Student: One residue in this target site stands out to me: a tyrosine in a strand, directly after a glycine and a lysine. It offers an aromatic ring and a hydroxyl beside a positive charge. The target is the TOBE domain-containing protein from Hydrogenimonas sp., and the binder is an antibody Fv. These are the sequences, with residues numbered sequentially along each chain.

Target: MNRIPATLTRIETFEGVSQLFFDADGTSLTMVGLELPKGAKVGATVTLGIKATHIIPARDIPEEMAISNALPVHIETIEKGHILSVVILRFDEIPLEAIVPADIFESLGLQENEKGYALFQASELSILEILP

Starting design, VH and VL: VH: EVQLQESGPSLVKPSQTLSLTCSVTGDSVTFHHRSWIRKFPGNKLEYMGYIKLNGIAVYHPSLKSRISITRDTSKNQYYLQLNSVTTEDTATYYCARHSKGYWGQGTSVTVSS VL: DIVLTQSPATLSVTPGDSVSLSCRASQSIEVNLHWYQQKSHESPRLLIKYATKLLSGIPSRFSGSGSGTDFTLSINSVETEDFGMYFCQQGFSSSFTFGGGTKLEIK

This is the structural model for those sequences.
């Protein structure tokens, strides 16, 4: 589980669905869900979670894709397996892990130390903890 | 380590186009929202607009008809173009990164005959 | 458009005094209010994000408070380096706006 510290900046709720917005070191992230965690209020410092299998590494942000979240990253390491690759990305000071099909990731042509993006959906982002 | 530097003309004639460059070092221009902000005589600040990390620009409505913000990723630069300037566009122009409050030192532009 | 009204326009103080600067929004902006300092011949410097969150490297004598429409920047024991302009900025709407500023000057 990847962990991203952030500030909760906006909450919108309508008909049992909530959308939360966060600032993670100047990058805006969003989460959607059915229930608000206890203590979730605007201004809270939180730890966000995203599974490694839900991060989509990309060279560029697609202009014609309904993608909710994009983190600017550098590729740190690529551990190529037979079926899966483990890719370590760096968002500012924060390491992130992505697990992707090896052949598909290789087709991007991304190399270590190159810039890219970590893409993921709002429904795959969660609050792991709310700090006092 | 992150630095932003404005460059461009200090004097522009009315009805012409103001063109400014922000040169970015220590960071990728595609890695955060990149802003243009100006300070008028009398210490009034105006947030002119920004370009998102995906290349889509958002402009202040009062400027939308005459402003353009673009970038060149190969040069690690982004640009302000303001058309049909008047003496009311005389200001110090700043480029800025949204995160952590990184600003350039500013460039003074006078619009005068 | 969200209008930010700063008061007072000018605040004349002696070093060592404690001061409060006000920023009022024309509608609720929740906590989306940021504070900048600009000294003479310098670029603006971000002090506080989201009403209360002090940036790294900013002296602890600076603090922010408020939510909704009423916000305050406080400086506990003003130092000579603190004189200059202070601006609030809202990031609630896509049309970001600044307040008119407060000038902090030596008495």
């Amino acid at each position: 589980m990847n962990r991203i510290p952030a500030t909760l900046t906006r909450i919108e709720t309508f008909e049992g669905v909530s959308q939360l917005f966060f600032d993670a070191d100047g990058t805006s992230l969003t989460m959607v869900g059915l229930e608000l965690p206890k203590g979730a209020k605007v201004g809270a410092t939180v730890t966000l979670g995203i599974k490694a299998t839900h991060i989509i590494p990309a060279r560029d942000i697609p202009e014609e894709m309904a993608i909710s979240n994009a983190l600017p990253v550098h590729i740190e390491t690529i551990e190529k397996g037979h079926i899966l690759s483990v890719v370590i990305l760096r968002f500012d000071e924060i390491p992130l892990e992505a697990i992707v099909p090896a052949d598909i990731f290789e087709s991007l042509g991304l190399q270590e130390n190159e810039k890219g993006y970590a893409l993921f959906q709002a429904s795959e982002l969660s609050i792991l903890e709310i700090l006092p | 380590e992150v630095q932003l530097q404005e460059s461009g003309p200090s004097l522009v004639k009315p009805s012409q186009t103001l063109s400014l460059t922000c040169s970015v070092t220590g960071d990728s221009v595609t890695f955060h929202h990149r802003s243009w902000i100006r300070k008028f005589p009398g210490n009034k600040l105006e947030y002119m607009g920004y370009i998102k990390l995906n290349g889509i620009a958002v402009y202040h409505p009062s400027l939308k008809s005459r402003i353009s913000i673009t970038r060149d990723t190969s040069k690690n630069q982004y640009y302000l173009q303001l058309n049909s300037v008047t003496t009311e566009d005389t200001a110090t122009y700043y480029c800025a990164r949204h995160s952590k409050g990184y600003w350039g030192q500013g460039t003074s532009v006078t619009v005068s005959s | 458009d969200i209008v930010l009204t700063q008061s007072p326009a000018t605040l004349s103080v002696t070093p060592g005094d404690s001061v409060s600067l006000s920023c009022r929004a024309s509608q609720s902006i929740e906590v989306n209010l940021h504070w900048y300092q600009q000294k003479s011949h310098e670029s603006p410097r971000l002090l506080i994000k989201y009403a209360t969150k002090l940036l790294s490297g900013i002296p602890s004598r600076f603090s922010g408070s408020g939510s909704g429409t009423d916000f305050t920047l406080s400086i506990n024991s003003v130092e000579t380096e603190d004189f200059g302009m202070y601006f609030c900025q809202q990031g609630f709407s896509s049309s970001f706006t600044f307040g008119g500023g407060t000038k902090l000057e030596i008495k």

Tutor: That tyrosine is Tyr117, and the lysine is Lys115. In the starting model, VH CDR-H1 meets both, while VL lies over another part of the site that includes Thr9, Asp23 and Gly43. Bear in mind that the structures, and whether each change helps or hurts binding, are computer predictions that no experiment has confirmed.

Student: The first step makes two VL mutations in CDR-L2, Y50R and K53G. What happens?

Tutor: The pair is predicted to bind worse, so the starting design remains the parent. Tyr50 packs against the target's Thr9 and Asp23, and the Lys53 side chain hydrogen-bonds to Thr45 and to the backbone of Gly43. The variant has no reliable modelled placement. Glycine has no side chain to replace those lysine bonds, which probably matters, but the two mutations can't be judged separately.

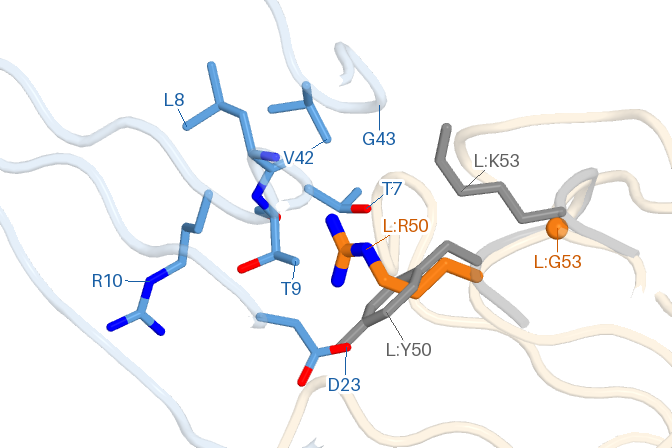
VL Y50R and K53G near target residues Thr9, Asp23 and Gly43, with the variant laid onto the earlier design's pose; old side chains are gray, new ones orange and target residues blue. Each close-up shows one of several predicted models, with close polar atoms joined by dashes; some don't hold up in repeat predictions, and the text doesn't count them.

Student: Next is VH S99Q, in CDR-H3. Ser99 sits near the target's Asp25 and Gly26.

Tutor: Predicted binding is reduced, and the parent stays. Ser99 only grazes those two residues, so there is little contact to lose. The model gives no dependable position for Gln99, and the contacts don't explain the drop.

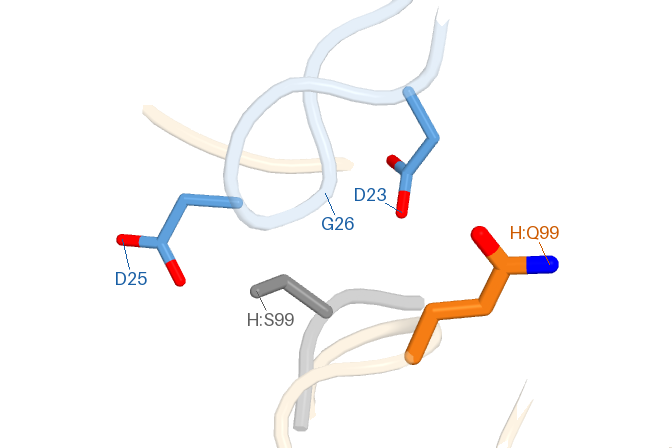
VH S99Q near target residues Asp23, Asp25 and Gly26.

Student: This step pairs T30N in VH CDR-H1 with E30Q in VL CDR-L1.

Tutor: It brings a large predicted gain, and both mutations carry forward into a new parent. VH Thr30 bonds to Lys115 and Tyr117, and also reaches Tyr117 through its own backbone. Asn30 keeps both kinds of bond to Tyr117 but drops the one to Lys115.

On the other chain, Glu30 has only light contact with Thr9, Arg10 and Val42. Gln30 packs against Arg10 and Val42, and its side chain hydrogen-bonds to the backbone of Ile11. Nearby, VL Val31 adds packing on Thr9 and Gly43, and VL Asn32 bonds to the backbone of Thr9. VH Phe31 loses its contact with His74. A neutral amide may suit the VL spot better than a charged acid, though this step alone can't divide the credit.

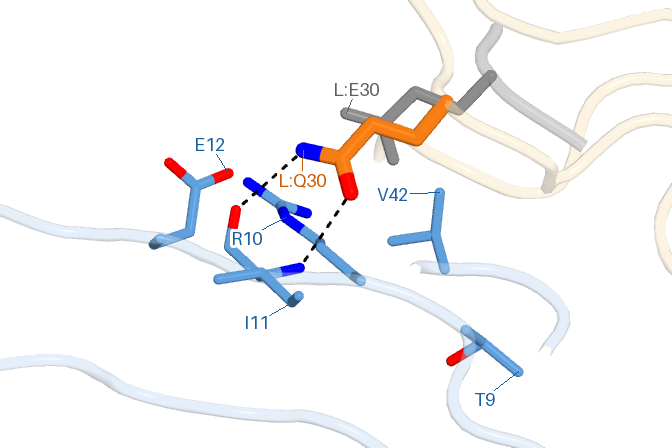
VL E30Q near target residues Arg10, Ile11 and Val42.

Student: Now F31W in VH CDR-H1 comes with F92E in VL CDR-L3. What are those phenylalanines doing in the parent?

Tutor: The double mutant is expected to be a much weaker binder, so the parent is kept. VH Phe31 packs against Pro72, Val73, Lys115 and Tyr117. VL Phe92 packs on Arg10 and also hydrogen-bonds to it through its backbone. Neither replacement has a trustworthy modelled position. Glutamate can't offer the ring that packs on Arg10, a likely part of the problem, but the tryptophan could be to blame as well.

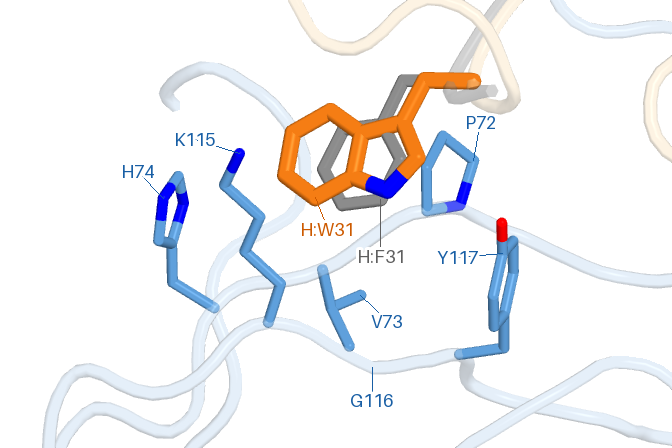
VH F31W near target residues Pro72, Val73, Lys115 and Tyr117.

Student: The following step is all in VL: Q30E in CDR-L1 and F96L in CDR-L3.

Tutor: It is predicted to bind far worse, and the parent is unchanged. Q30E puts back the starting glutamate, placing at risk the packing on Arg10 and Val42 and the bond to the Ile11 backbone. Phe96 has no steady contact with the target. The model finds no convincing arrangement for the pair. The result fits the idea that an acid is a poor choice at VL 30, but F96L may contribute too.

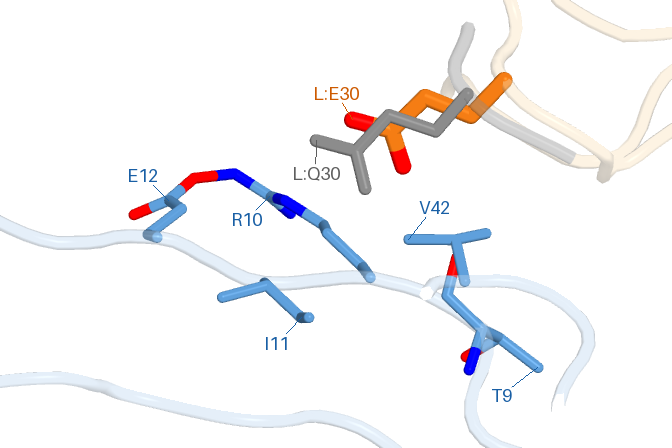
VL Q30E near target residues Arg10, Ile11 and Val42.

Student: What about Q30T in VL, with nothing else altered?

Tutor: A large predicted loss, and this time one mutation accounts for all of it. The parent stays. Threonine is shorter than glutamine and has no amide, so it probably can't replace both the packing on Arg10 and Val42 and the bond to the Ile11 backbone. No confident placement emerges for it.

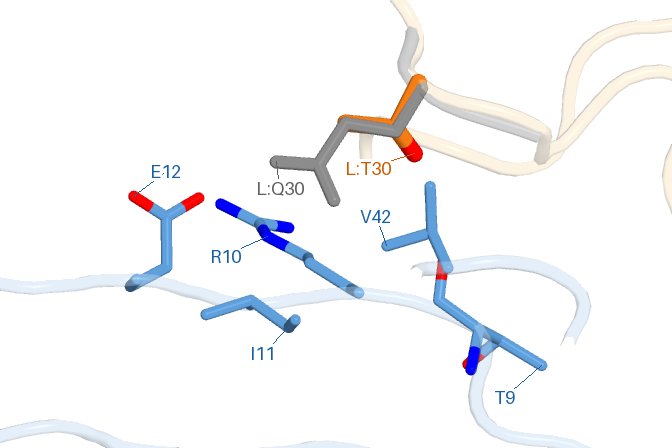
VL Q30T near target residues Arg10, Ile11 and Val42, with the variant laid onto the earlier design's pose.

Student: Back to CDR-H3, with VH S99K as a single mutation. In the parent, Ser99 packs against Gly26.

Tutor: S99K is expected to reduce affinity, so the parent holds. Lys99 gives up the Gly26 contact and gets only a glancing touch on the target's Ser28. That poor exchange may be why the prediction drops.

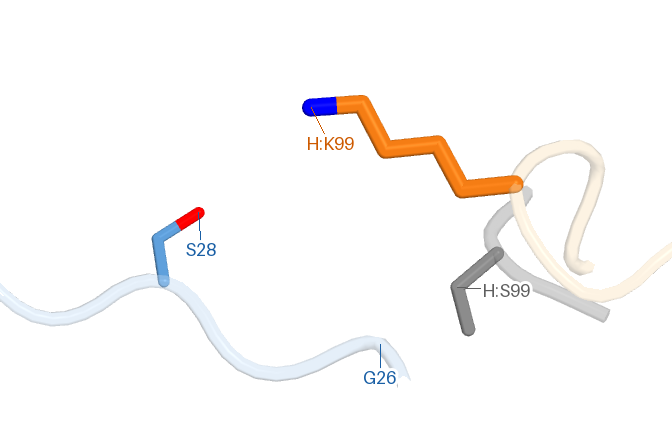
VH S99K near target residues Gly26 and Ser28.

Student: The next mutation is H33D in VH CDR-H1. Does residue 33 touch the target?

Tutor: It is predicted to bind better, and H33D joins the parent, even though residue 33 has no steady target contact before or after. The differences appear elsewhere: VH Leu53 now also packs on Tyr117, and VL Tyr50 gains a hydrogen bond to Asp23. Any benefit is therefore probably indirect, and the contacts don't show how it arises.

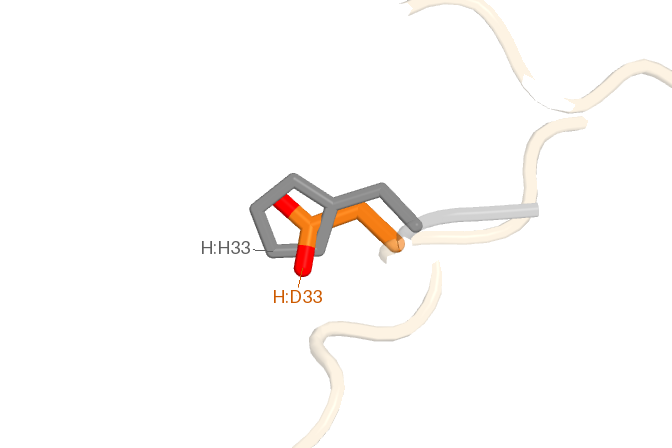
VH H33D, with no target residue close enough to be drawn.

Student: With that parent, A57T in CDR-H2 is combined with S99K in CDR-H3, both in VH.

Tutor: Predicted binding is about the same, so neither mutation is adopted. Residue 57 has no steady contact with the target as alanine or as threonine. Lys99 keeps the packing on Gly26 and adds a hydrogen bond to the target's Ser28, while VH Leu53 loses Tyr117. The new bond and the lost contact may roughly offset each other.

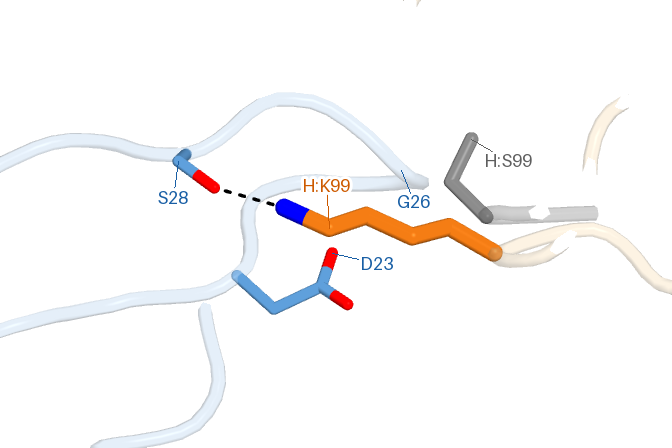
VH S99K near target residues Asp23, Gly26 and Ser28.

Student: Two VH mutations again: F31L in CDR-H1 and S99G in CDR-H3.

Tutor: The prediction falls sharply, and the parent stays. Leu31 still packs on Pro72, Lys115 and Tyr117 but loses Val73. Gly99 only brushes Gly26, and Leu53 lets go of Tyr117. Leucine is greasy but not aromatic, so the missing ring may be costly here, although S99G shares the step.

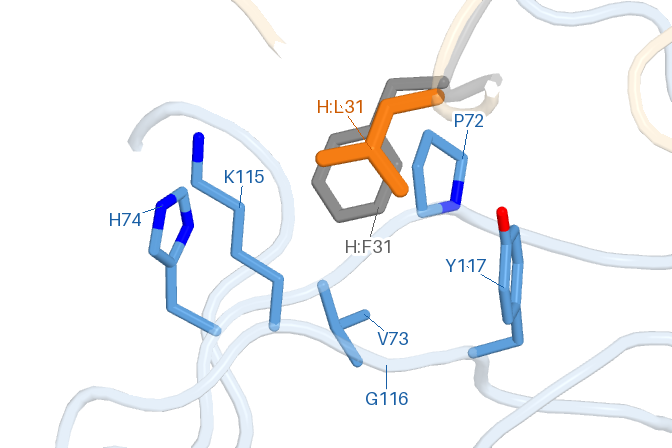
VH F31L near target residues Pro72, Val73, Lys115 and Tyr117.

Student: And F31S with S99L, at the same two VH positions?

Tutor: This pair is also expected to be a weaker binder than the parent, which is retained. Ser31 is small and polar, and of Phe31's four packing partners it keeps only Pro72. Leu99 has no steady target contact, and VL Tyr50 loses its bond to Asp23. Losing the large ring is a plausible cause, but again the two mutations aren't separated.

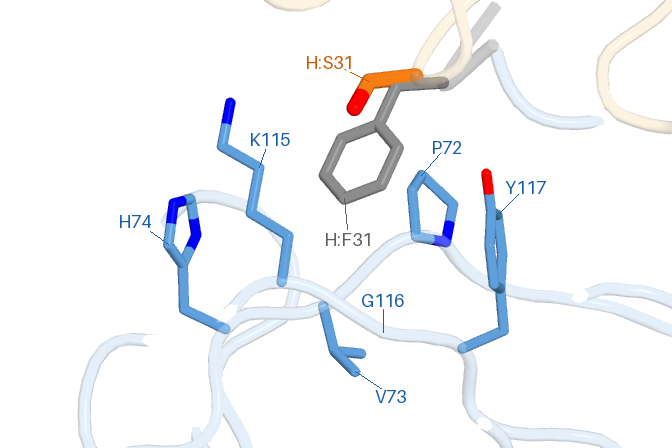
VH F31S near target residues Pro72, Val73, Lys115 and Tyr117.

Student: Now VH S99K is tried alone on the current parent, which carries Asp33.

Tutor: No real change is predicted, so the parent keeps Ser99. Lys99 packs on Gly26 and bonds to the target's Ser28. Against that, Leu53 loses Tyr117, and VL Lys49 loses its salt bridge with Asp23. The same mutation looked harmful before H33D, so its predicted effect depends on the parent around it.

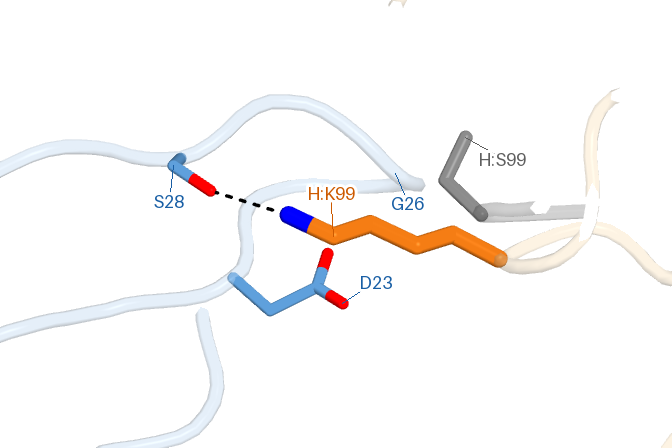
VH S99K on the Asp33 parent, near target residues Asp23, Gly26 and Ser28.

Student: What does T52S do in VL CDR-L2?

Tutor: It is predicted to leave binding essentially where it was, and it isn't carried forward. Neither Thr52 nor Ser52 has a steady contact with the target, and the two side chains are both small and polar, so a flat result is unsurprising.

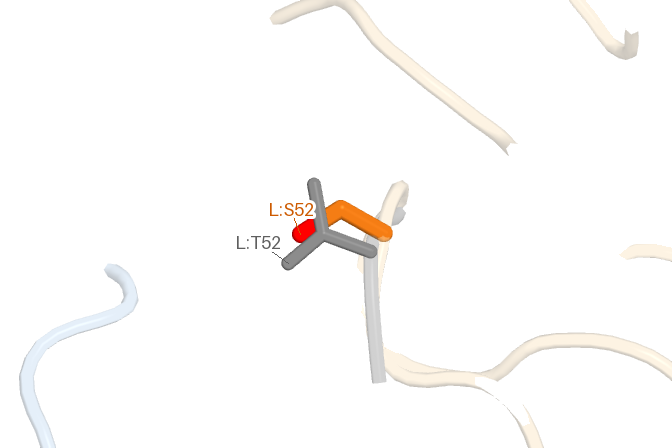
VL T52S, with no target residue close enough to be drawn.

Student: Two more VL mutations come together: V31T in CDR-L1 and Y50H in CDR-L2.

Tutor: They are expected to reduce affinity greatly, and the parent stays. Val31 packs on Thr9, Val42 and Gly43. Tyr50 packs on Thr9 and Asp23 and hydrogen-bonds to Asp23. The variant has no credible modelled arrangement. Threonine is more polar than valine, which may weaken the packing, but the loss can't be assigned to either mutation.

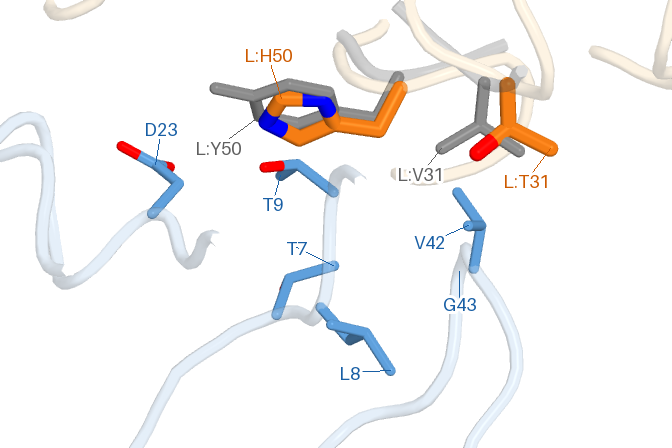
VL V31T and Y50H near target residues Thr9, Asp23, Val42 and Gly43.

Student: And V58Y, in VH CDR-H2?

Tutor: Predicted binding is about level with the parent, which is left as it is. Residue 58 has no steady target contact as valine or as tyrosine, so the larger aromatic side chain finds nothing new to hold.

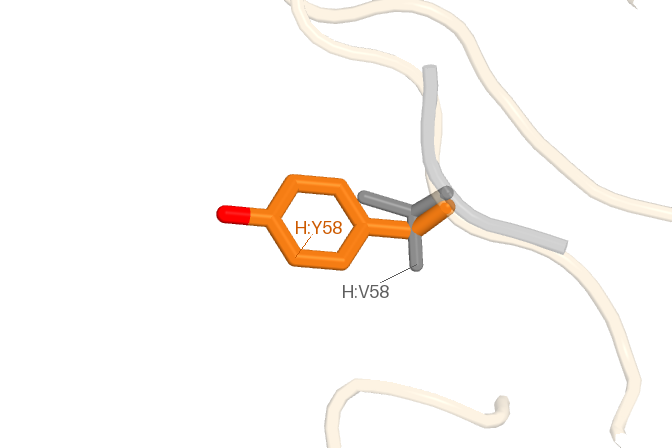
VH V58Y, with no target residue close enough to be drawn.

Student: So which design comes out on top?

Tutor: The parent that carries T30N and H33D in VH and E30Q in VL. It is predicted to bind far better than the starting design.

Final design, VH and VL: VH: EVQLQESGPSLVKPSQTLSLTCSVTGDSVNFHDRSWIRKFPGNKLEYMGYIKLNGIAVYHPSLKSRISITRDTSKNQYYLQLNSVTTEDTATYYCARHSKGYWGQGTSVTVSS VL: DIVLTQSPATLSVTPGDSVSLSCRASQSIQVNLHWYQQKSHESPRLLIKYATKLLSGIPSRFSGSGSGTDFTLSINSVETEDFGMYFCQQGFSSSFTFGGGTKLEIK

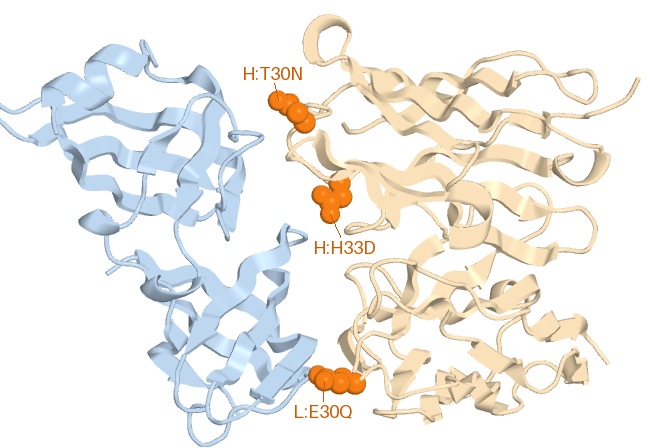
The whole final complex, with the target in pale blue, the binder in pale orange and the side chains that differ from the start as orange spheres.

Student: What does this target want from a binder, then?

Tutor: The predictions favor a large aromatic at VH 31, over Pro72, Val73, Lys115 and Tyr117. Phenylalanine is the best seen there; tryptophan, leucine and serine all came in losing pairs, so the doubt remains. Beside it, Asn30 bonds well to Tyr117, though its own share of the gain is unknown.

The clearest lesson is at VL 30. Keep glutamine, which reaches the Ile11 backbone and packs on Arg10 and Val42. Threonine alone is predicted to be much worse, and glutamate does poorly in company.

Elsewhere in VL, the model favors keeping greasy Val31, Tyr50 beside Asp23, Lys53 at Gly43 and Thr45, and Phe92 on Arg10, though each was tested only in a pair. The target's acids also suit positive partners: VL Lys49 pairs with Asp23, and VH Lys100 with Asp25, but neither lysine was varied.

At VH 99, small serine is a safe choice, since no replacement improves the prediction. Asp33 in VH is worth keeping despite its unexplained benefit. Changes at VH 58 and VL 52, away from the contacts, are predicted to matter little.